# Substitutions in a nanobody against a Synergistota pRiA4b ORF-3 family protein

The nanobody covered a largely hydrophobic helical surface, with charged edges and an adjacent loop, on a plasmid pRiA4b ORF-3 family protein from Synergistota. All structures were predicted, and all outcomes were computed from their interfaces rather than measured.

Target: MEGNLQIYAELEGIAPKIWRRFVAPSSITLDRLSDVIQIVMGWSGEHMHVFNINGKDYMDQPDDAPDAEEEGLFRLGSLVPFKGSEFTYTYDLGDNWVHRLKIEKTGMEDDEEWGGLFCVNGKGACPPDNIGGVPGFTDFRRAMGDRKDPKHEFFMDWYGGGFDPNAFELLEINITLLFFLRWSRDRYLPWWKD

Starting nanobody: EVQLVESGGGLVQAGGSLRLSCAASGSITNFDAIGWYRQAPGKQRVVVASIENDGDTYYSNSVKGRFTISRDNAKNTVYLQMNSLKPEDTAVYYCWLELSPNSFYWGQGTQVTVSS

A model of the two together, with the target as the first chain:
């Protein structure tokens, strides 16, 4: 399937929802898609990740996972070719940040201003890396939102300032994705089939 | 910490030219990218042009071949030469600088108006 995909991604277990909607080429390889998800979400990239697509795991260099595939050898559109297809992406195997992804549109033409790789919109700030998954983030948000919380001063010091739960920097994300197109050319597979 | 000041905007007839300038405070010799974005009334912000530290440039398809980004490192200034201007180029133009991931600085903008 050719063209671009519109993909919706949301973090499991968090209310209010933290989500992103972005467009990527259907030919995007999973290693690049992992980087794109981290960019649109705001993850640091310091942790391992895994895709689960139709019951199969895809990872970067799966040395200790005998049933997992090397993600850099697979293109997203070949695995999830249909509108409504769903899959998961887990960032940080310890904190277990599960993203539910859904293909909303297929066969899209390039955007005149942004091409085939860009973030459309989103809501909610990415949780801090190393906060201890959903349970830790729940405590963090509660404490940061109430000066009287027993852990308010601890988290303020740990985080280094105030946390805006609504932060979403669309233009910064899209600037980063522009550079990513150039910086990620030298991978297992090229961006596009010829 | 870094301040960006744009200048060079104004009113110009279609087919005309303008050169925008973006002066950065202090000496900036280490950055990931610097560039321009624009926003027309009621429209989303879109990147128009950028230049990376190694000299590689990007242009949006709507301006490619008409606009040229350049820099003068001695003056800590980036320029956007805008030729063959069209009414669709009417917008506020903003300079931006990315020192490193998640470290962005934004200018206050300069208005460009292209009359038909």
């Amino acid at each position: 399937m050719e063209g671009n995909l519109q993909i919706y991604a949301e973090l499991e277990g968090i209310a209010p929802k933290i989500w992103r909607r972005f467009v990527a080429p259907s030919s995007i390889t999973l290693d690049r898609l992992s980087d794109v998800i981290q960019i649109v979400m705001g993850w640091s990239g310091e942790h391992m990740h895994v895709f689960n697509i139709n019951g199969k795991d895809y990872m970067d260099q799966p040395d200790d996972a005998p049933d997992a595939e090397e993600e850099g050898l697979f293109r997203l559109g070949s695995l999830v070719p249909f509108k409504g297809s769903e899959f998961t992406y887990t960032y940080d195997l310890g904190d277990n940040w599960v993203h539910r992804l859904k293909i909303e549109k297929t066969g899209m033409e390039d955007d005149e201003e942004w091409g085939g790789l860009f973030c459309v919109n989103g809501k909610g700030a990415c949780p801090p890396d190393n906060i201890g998954g959903v349970p830790g983030f729940t405590d963090f948000r509660r404490a940061m939102g109430d000066r009287k919380d027993p852990k308010h001063e601890f988290f303020m010091d740990w985080y280094g300032g105030g946390f805006d739960p609504n932060a979403f920097e669309l233009l910064e994300i899209n600037i980063t994705l522009l550079f990513f197109l150039r910086w990620s050319r030298d991978r297992y597979l090229p961006w596009w089939k010829d | 910490e870094v301040q960006l000041v744009e200048s060079g905007g104004g009113l110009v007839q279609a087919g005309g030219s303008l050169r925008l300038s973006c002066a950065a405070s202090g000496s900036i010799t280490n950055f990931d990218a610097i560039g321009w974005y624009r926003q027309a009334p009621g429209k989303q912000r879109v990147v128009v042009a950028s230049i990376e530290n190694d000299g590689d440039t990007y242009y949006s398809n709507s301006v490619k071949g008409r606009f040229t980004i350049s820099r003068d490192n001695a003056k800590n200034t980036v320029y956007l030469q805008m030729n063959s201007l069209k009414p669709e180029d009417t917008a506020v133009y903003y300079c931006w600088l990315e020192l490193s991931p998640n470290s962005f600085y934004w200018g206050q903008g300069t208005q460009v108006t292209v009359s038909s």

Numbering is sequential along each chain, not by an antibody scheme. Residues numbered above 116 are the target's; the rest are the binder's unless stated otherwise.

In the starting model, framework residues met Leu171, Ile175 and the target's Glu113 and Trp114, while all three CDR loops reached Phe179. Each trial modified the baseline, meaning the best design so far.

## Trial 1: E52D + F104A

Glu52 in CDR2 touched Phe179 and formed a salt bridge with Arg182; Phe104 in CDR3 lay against Glu172 and Ile175. The pair was predicted to be strongly deleterious and was dropped. No reliable pose emerged, perhaps because both shorter side chains fell short of their partners.

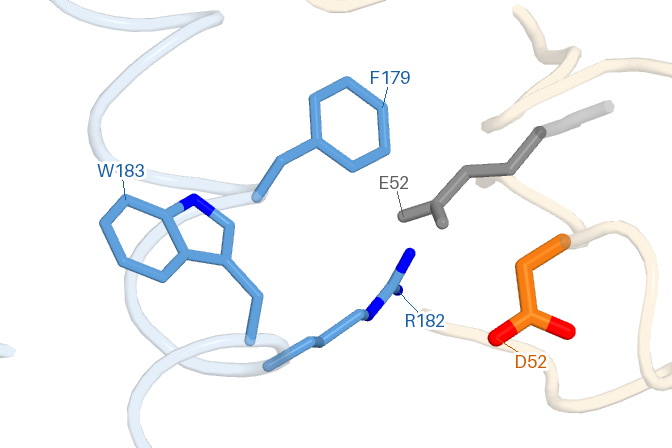
E52D beside Phe179, Arg182 and Trp183, with the old side chain gray, the new orange and target residues blue. Only one of the repeated predictions is pictured each time, with dashes for its possible hydrogen bonds; the text goes by what most predictions agree on, which may be fewer bonds.

## Trial 2: Y58R + F104S

Tyr58 in CDR2 touched Leu178 and hydrogen-bonded to the backbone of target Glu113; Phe104 covered Glu172 and Ile175. The prediction was neutral, and the baseline stayed. The pose differed, however: Arg58 engaged target Glu10, Leu11, Ile14 and Lys17, while Ser104 had no stable partner. The result therefore said little about the original site.

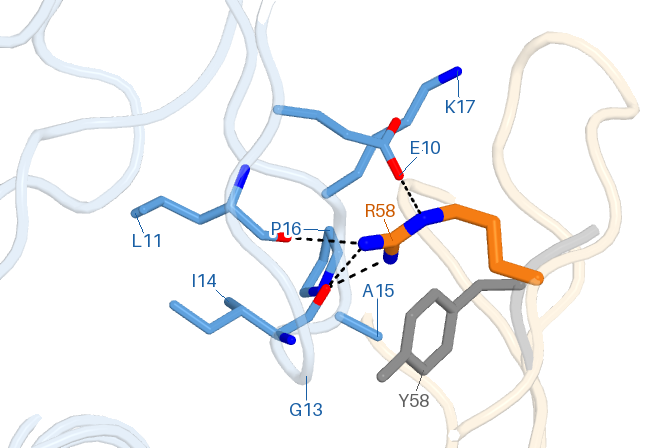
Y58R near target Glu10, Leu11, Ile14 and Lys17, with the old binder overlaid on the new pose.

## Trial 3: S50W + W96V

Ser50 in CDR2 grazed Phe179 and Arg182, and Trp96 in CDR3 rested on Ile175 and Phe179. These substitutions were expected to hurt greatly and were discarded. The binder could not be placed confidently, possibly through crowding at position 50 or lost aromatic packing at 96.

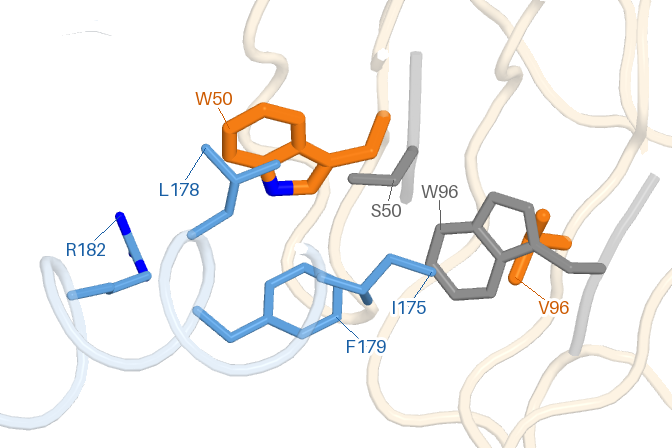
S50W + W96V with Ile175, Leu178, Phe179 and Arg182.

## Trial 4: S50A + D56W

Ser50 only brushed the helix, and Asp56 in CDR2 had no steady contact. Predicted to be strongly beneficial, this pair became the baseline. Ala50 and Trp56 both met Phe179, and Trp56 also lay against Arg182. Asp54 gained a salt bridge to Arg182, and Glu98 and Pro101 reached Thr176, although some framework contacts with the target loop disappeared. Better burial of Phe179 was a plausible cause.

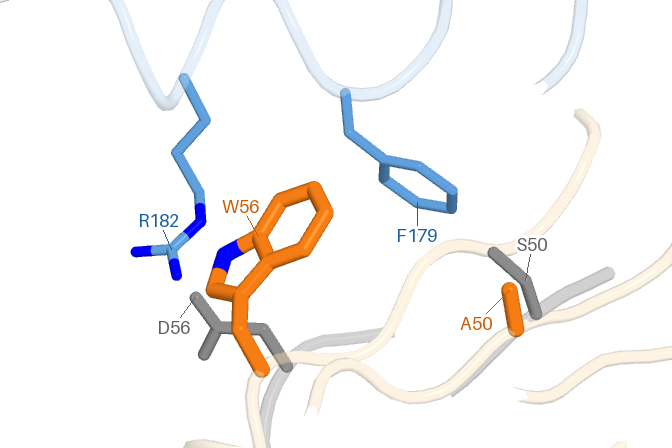
S50A + D56W with Phe179 and Arg182.

## Trial 5: E98M + P101T

In CDR3, Glu98 hydrogen-bonded to Thr176, which Pro101 also touched. The change was expected to help and was carried forward. Met98 reached Phe179 and Trp183, whereas Thr101 only skimmed Thr176. A flexible, nonpolar methionine probably suited those rings, though the two substitutions were not separated here.

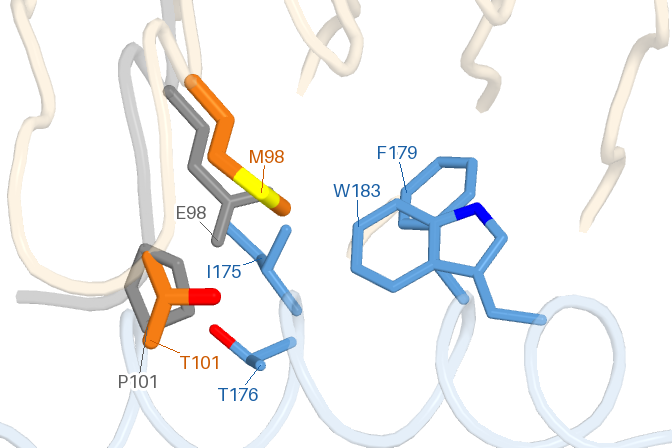
E98M + P101T with Thr176, Phe179 and Trp183.

## Trial 6: D32L + E52L + W56D

Asp32 in CDR1 touched Trp183. Glu52 and Trp56 both contacted Phe179 and Arg182, and Glu52 also hydrogen-bonded to Trp183. The set was predicted to be neutral and was not kept. Leu32 touched Trp183, Leu52 retained only Phe179, and Asp56 formed a salt bridge with Arg182, perhaps replacing the one Glu52 had supplied.

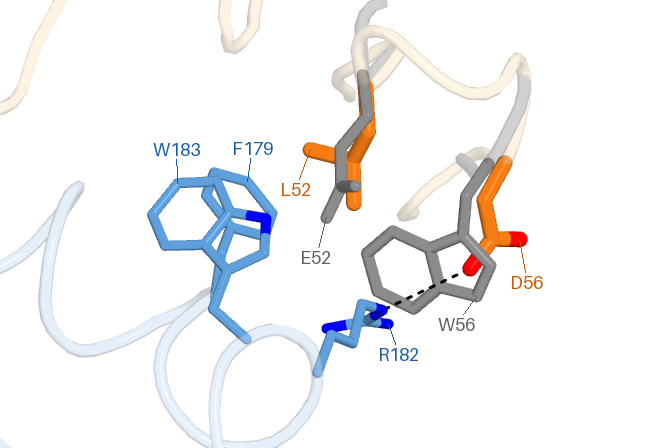
E52L + W56D with Phe179, Arg182 and Trp183.

## Trial 7: A33M + S103R

Ala33 in CDR1 touched Phe179; Ser103 in CDR3 had no stable partner. A neutral prediction left the baseline unchanged. Met33 reached both Phe179 and Trp183, and Arg103 remained unengaged. Glu52 and Met98 lost Phe179, suggesting that packing was merely redistributed.

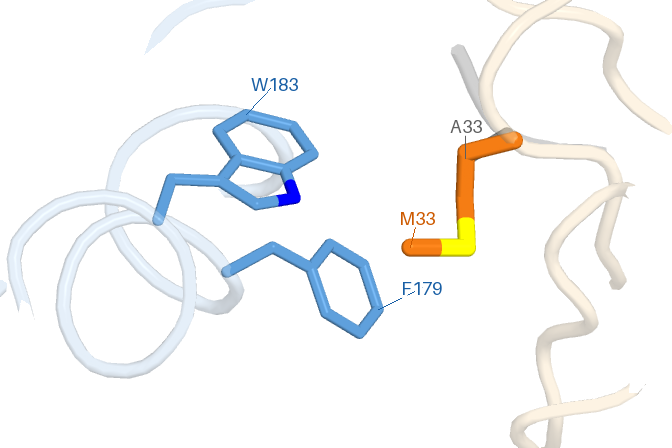
A33M with Phe179 and Trp183.

## Trial 8: D54V + M98L + F104D

Asp54 in CDR2 paired with Arg182, Met98 touched Phe179 and Trp183, and Phe104 covered Glu172 and Ile175. The combination was rejected as strongly deleterious in the prediction. No dependable pose remained. Repulsion between Asp104 and Glu172 may have compounded the loss of packing and a salt bridge.

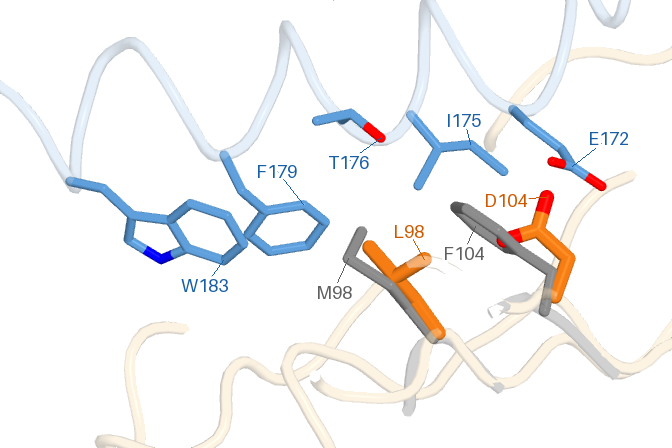
M98L + F104D overlaid on the earlier pose, with Glu172, Ile175, Phe179 and Trp183.

## Trial 9: E52Q + Y58F + F104S

Glu52 bridged to Arg182, Tyr58 touched Leu178, and Phe104 lay on Glu172 and Ile175. Expected to hurt severely, the set was dropped. The pose was uncertain, so contacts could not show whether the lost charge, hydroxyl or ring mattered most.

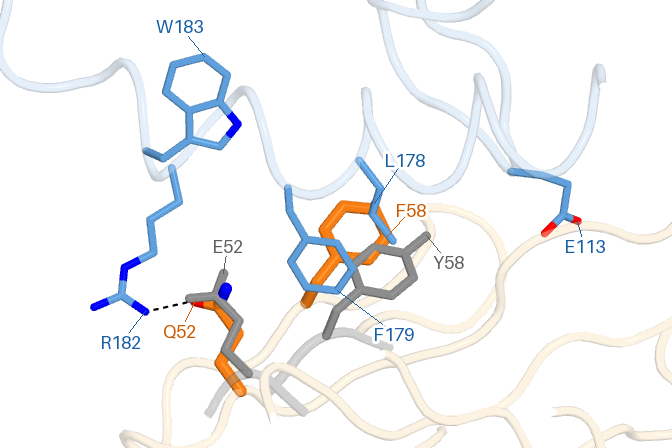
E52Q + Y58F with target Glu113, Leu178, Phe179 and Arg182.

## Trial 10: A33I + E52I + W56D

Ala33, Glu52 and Trp56 all touched Phe179, and the latter two also engaged Arg182. The prediction was strongly deleterious, so the baseline stood. Both isoleucines met Phe179 and Asp56 paired with Arg182, but the pose shifted, separating Val46 from target Glu113 and Trp106 from Leu171. The branched side chains may have fitted poorly together.

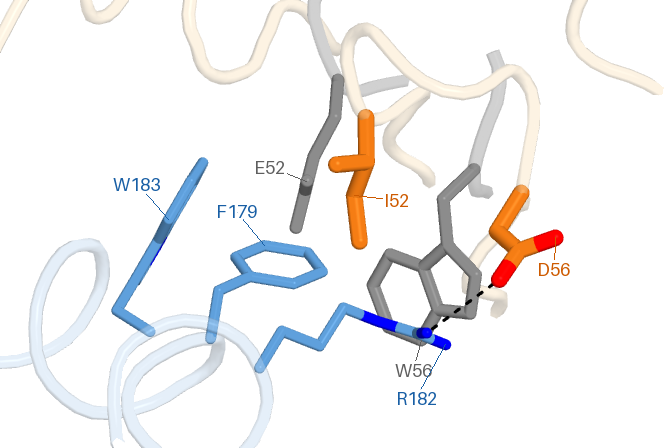
E52I + W56D with Phe179, Arg182 and Trp183.

## Trial 11: W56D + M98E

Trp56 covered Phe179 and Arg182, while Met98 touched Phe179 and Trp183. Reverting both was expected to hurt, and neither reversion was kept. Asp56 formed a salt bridge with Arg182 and Glu98 a hydrogen bond with Thr176, which apparently did not repay the lost nonpolar packing.

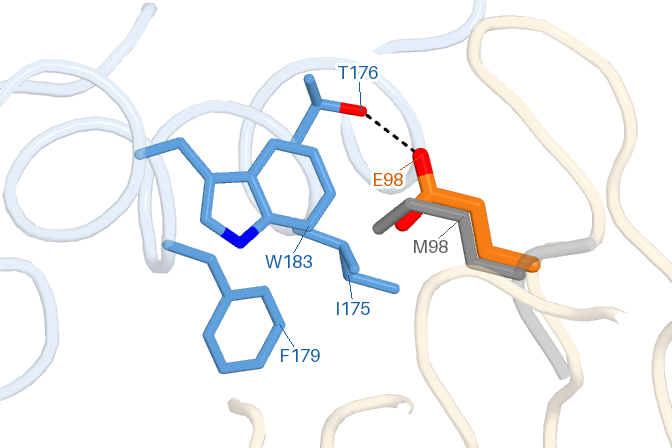
M98E with Thr176, Phe179 and Trp183.

## Trial 12: E52F + D54L

Glu52 and Asp54 each formed a salt bridge with Arg182. Their replacement was predicted to be neutral and was not adopted. Phe52 lay against Leu178, Phe179 and Arg182, while Leu54 had no steady contact. Ala33, Ala50 and Trp56 lost Phe179. The new ring and added framework hydrogen bonds to target Glu113 may have offset the losses.

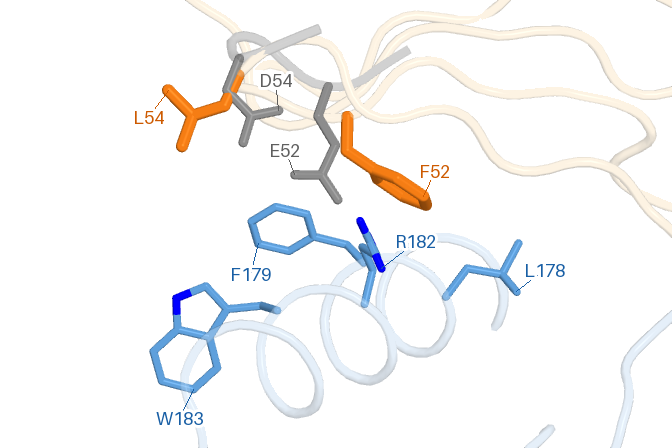
E52F + D54L with Leu178, Phe179 and Arg182.

## Trial 13: E52I + M98S

Glu52 and Met98 both contacted Phe179 and Trp183, and Glu52 also paired with Arg182. A deleterious prediction ruled out the pair. Ile52 and Ser98 touched only Phe179, which Trp56 no longer reached. Giving up contacts with Arg182 and Trp183 probably contributed.

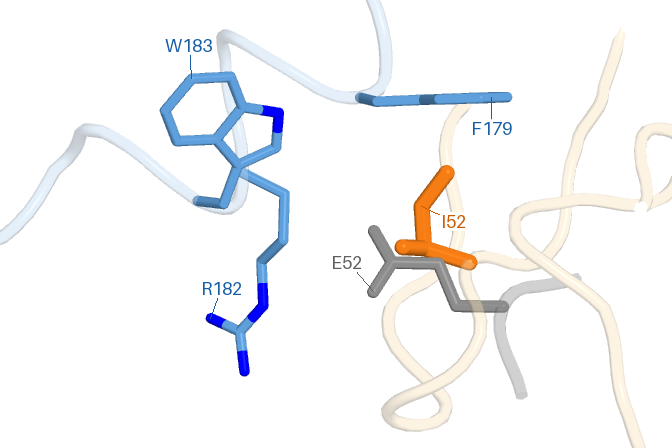
E52I with Phe179, Arg182 and Trp183.

## Trial 14: E52Q + W96V + F104L

Glu52 paired with Arg182, while Trp96 and Phe104 shared Ile175 and touched Phe179 and Glu172, respectively. The set was expected to hurt greatly and was discarded. Gln52 touched Arg182 without a salt bridge, Val96 lost steady contact, and Leu104 kept only Ile175. The smaller side chains likely left the helix poorly covered.

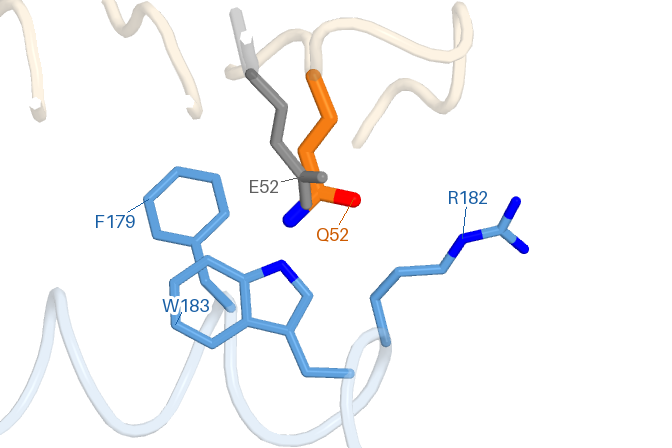
E52Q with Phe179, Arg182 and Trp183.

## Trial 15: D32I + A33M + S103R

Asp32 touched Trp183, Ala33 touched Phe179, and Ser103 was unengaged. This combination was predicted to be beneficial and became the baseline. Ile32 and Met33 kept the same partners, and Arg103 had none. Gln44 and Arg45 gained hydrogen bonds to target Asp111 and Trp114, while Asp54 lost its salt bridge. Because A33M + S103R had been neutral, D32I made the difference in this background, plausibly by offering Trp183 a nonpolar neighbor.

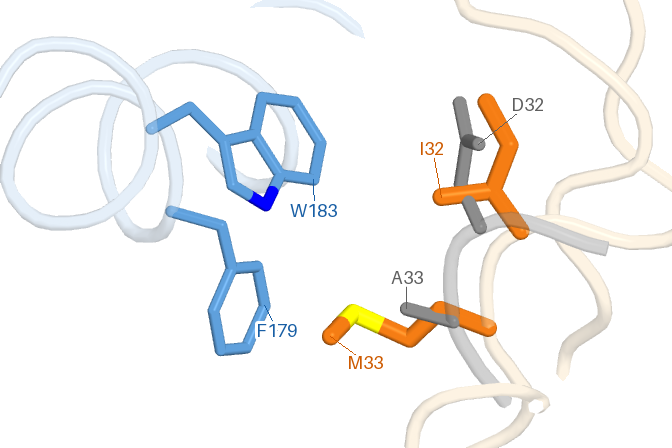
D32I + A33M with Phe179 and Trp183.

## Trial 16: T101S + F104R

Thr101 rested on Thr176, and Phe104 on Glu172 and Ile175. The pair was predicted to be strongly deleterious and was dropped. No reliable pose formed. Although arginine could in principle pair with Glu172, it may have covered Ile175 poorly.

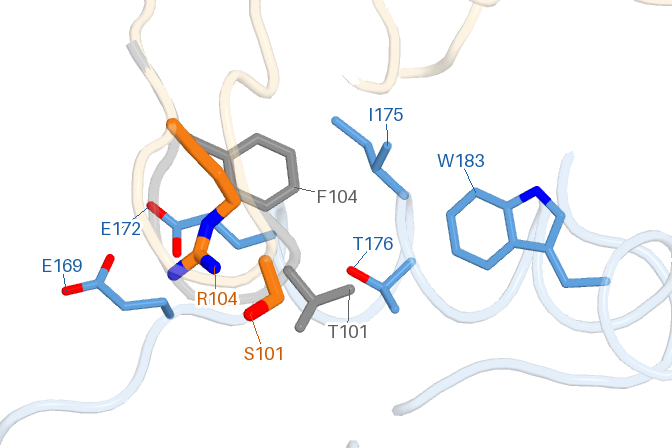
T101S + F104R overlaid on the earlier pose, with Glu172, Ile175 and Thr176.

## Trial 17: M33A + W56D

Met33 and Trp56 both touched Phe179, with Trp56 also against Arg182. These reversions were expected to hurt substantially and were rejected. Ala33 still met Phe179, but Asp56 only paired with Arg182, and the hydrogen bonds from Gln44 and Arg45 disappeared. Thinner packing around Phe179 may have altered how the framework sat.

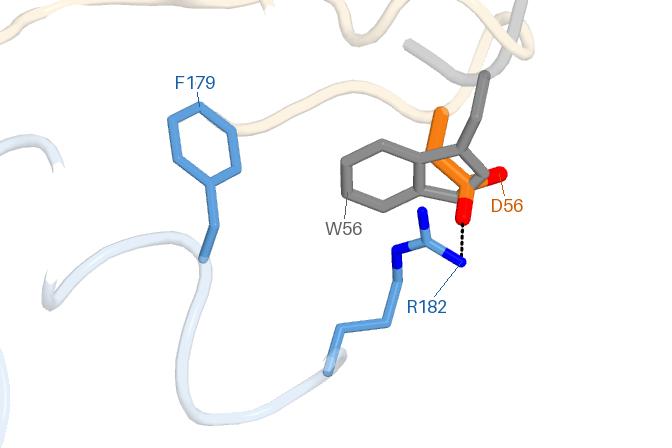
W56D with Phe179 and Arg182.

## Final design: D32I + A33M + S50A + D56W + E98M + P101T + S103R

The best design combined the substitutions of trials 4, 5 and 15. It was predicted to be far better than the start, with a confidently modelled interface.

Final nanobody: EVQLVESGGGLVQAGGSLRLSCAASGSITNFIMIGWYRQAPGKQRVVVAAIENDGWTYYSNSVKGRFTISRDNAKNTVYLQMNSLKPEDTAVYYCWLMLSTNRFYWGQGTQVTVSS

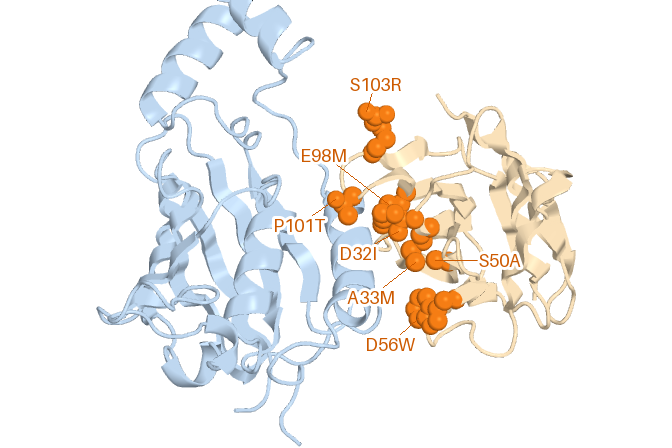
The final complex, with the target pale blue, the binder pale orange and substituted side chains as orange spheres.

## What the predictions favored

The predictions favored nonpolar coverage of Phe179 and Trp183, supplied by Ile32, Met33, a small Ala50, Trp56 and Met98. Most arrived in groups, so individual contributions remained uncertain. Aromatic Trp96, Phe104 and Trp106 covered Ile175, and Tyr58 covered Leu178. Tyr37 and framework residues 44 to 47, never varied, met Leu171 and the target loop.

Near Arg182, the predictions accepted an acidic partner such as Glu52, though one variant with aromatic packing from Phe52 did about as well. Asp56 in place of Trp56 was tolerated in only one combination.

The changes to avoid were polar residues at 98 and the loss of Trp96 or Phe104, although each was tested only alongside other substitutions. Every variant lacking either ring was predicted to be strongly deleterious or to bind in a different pose.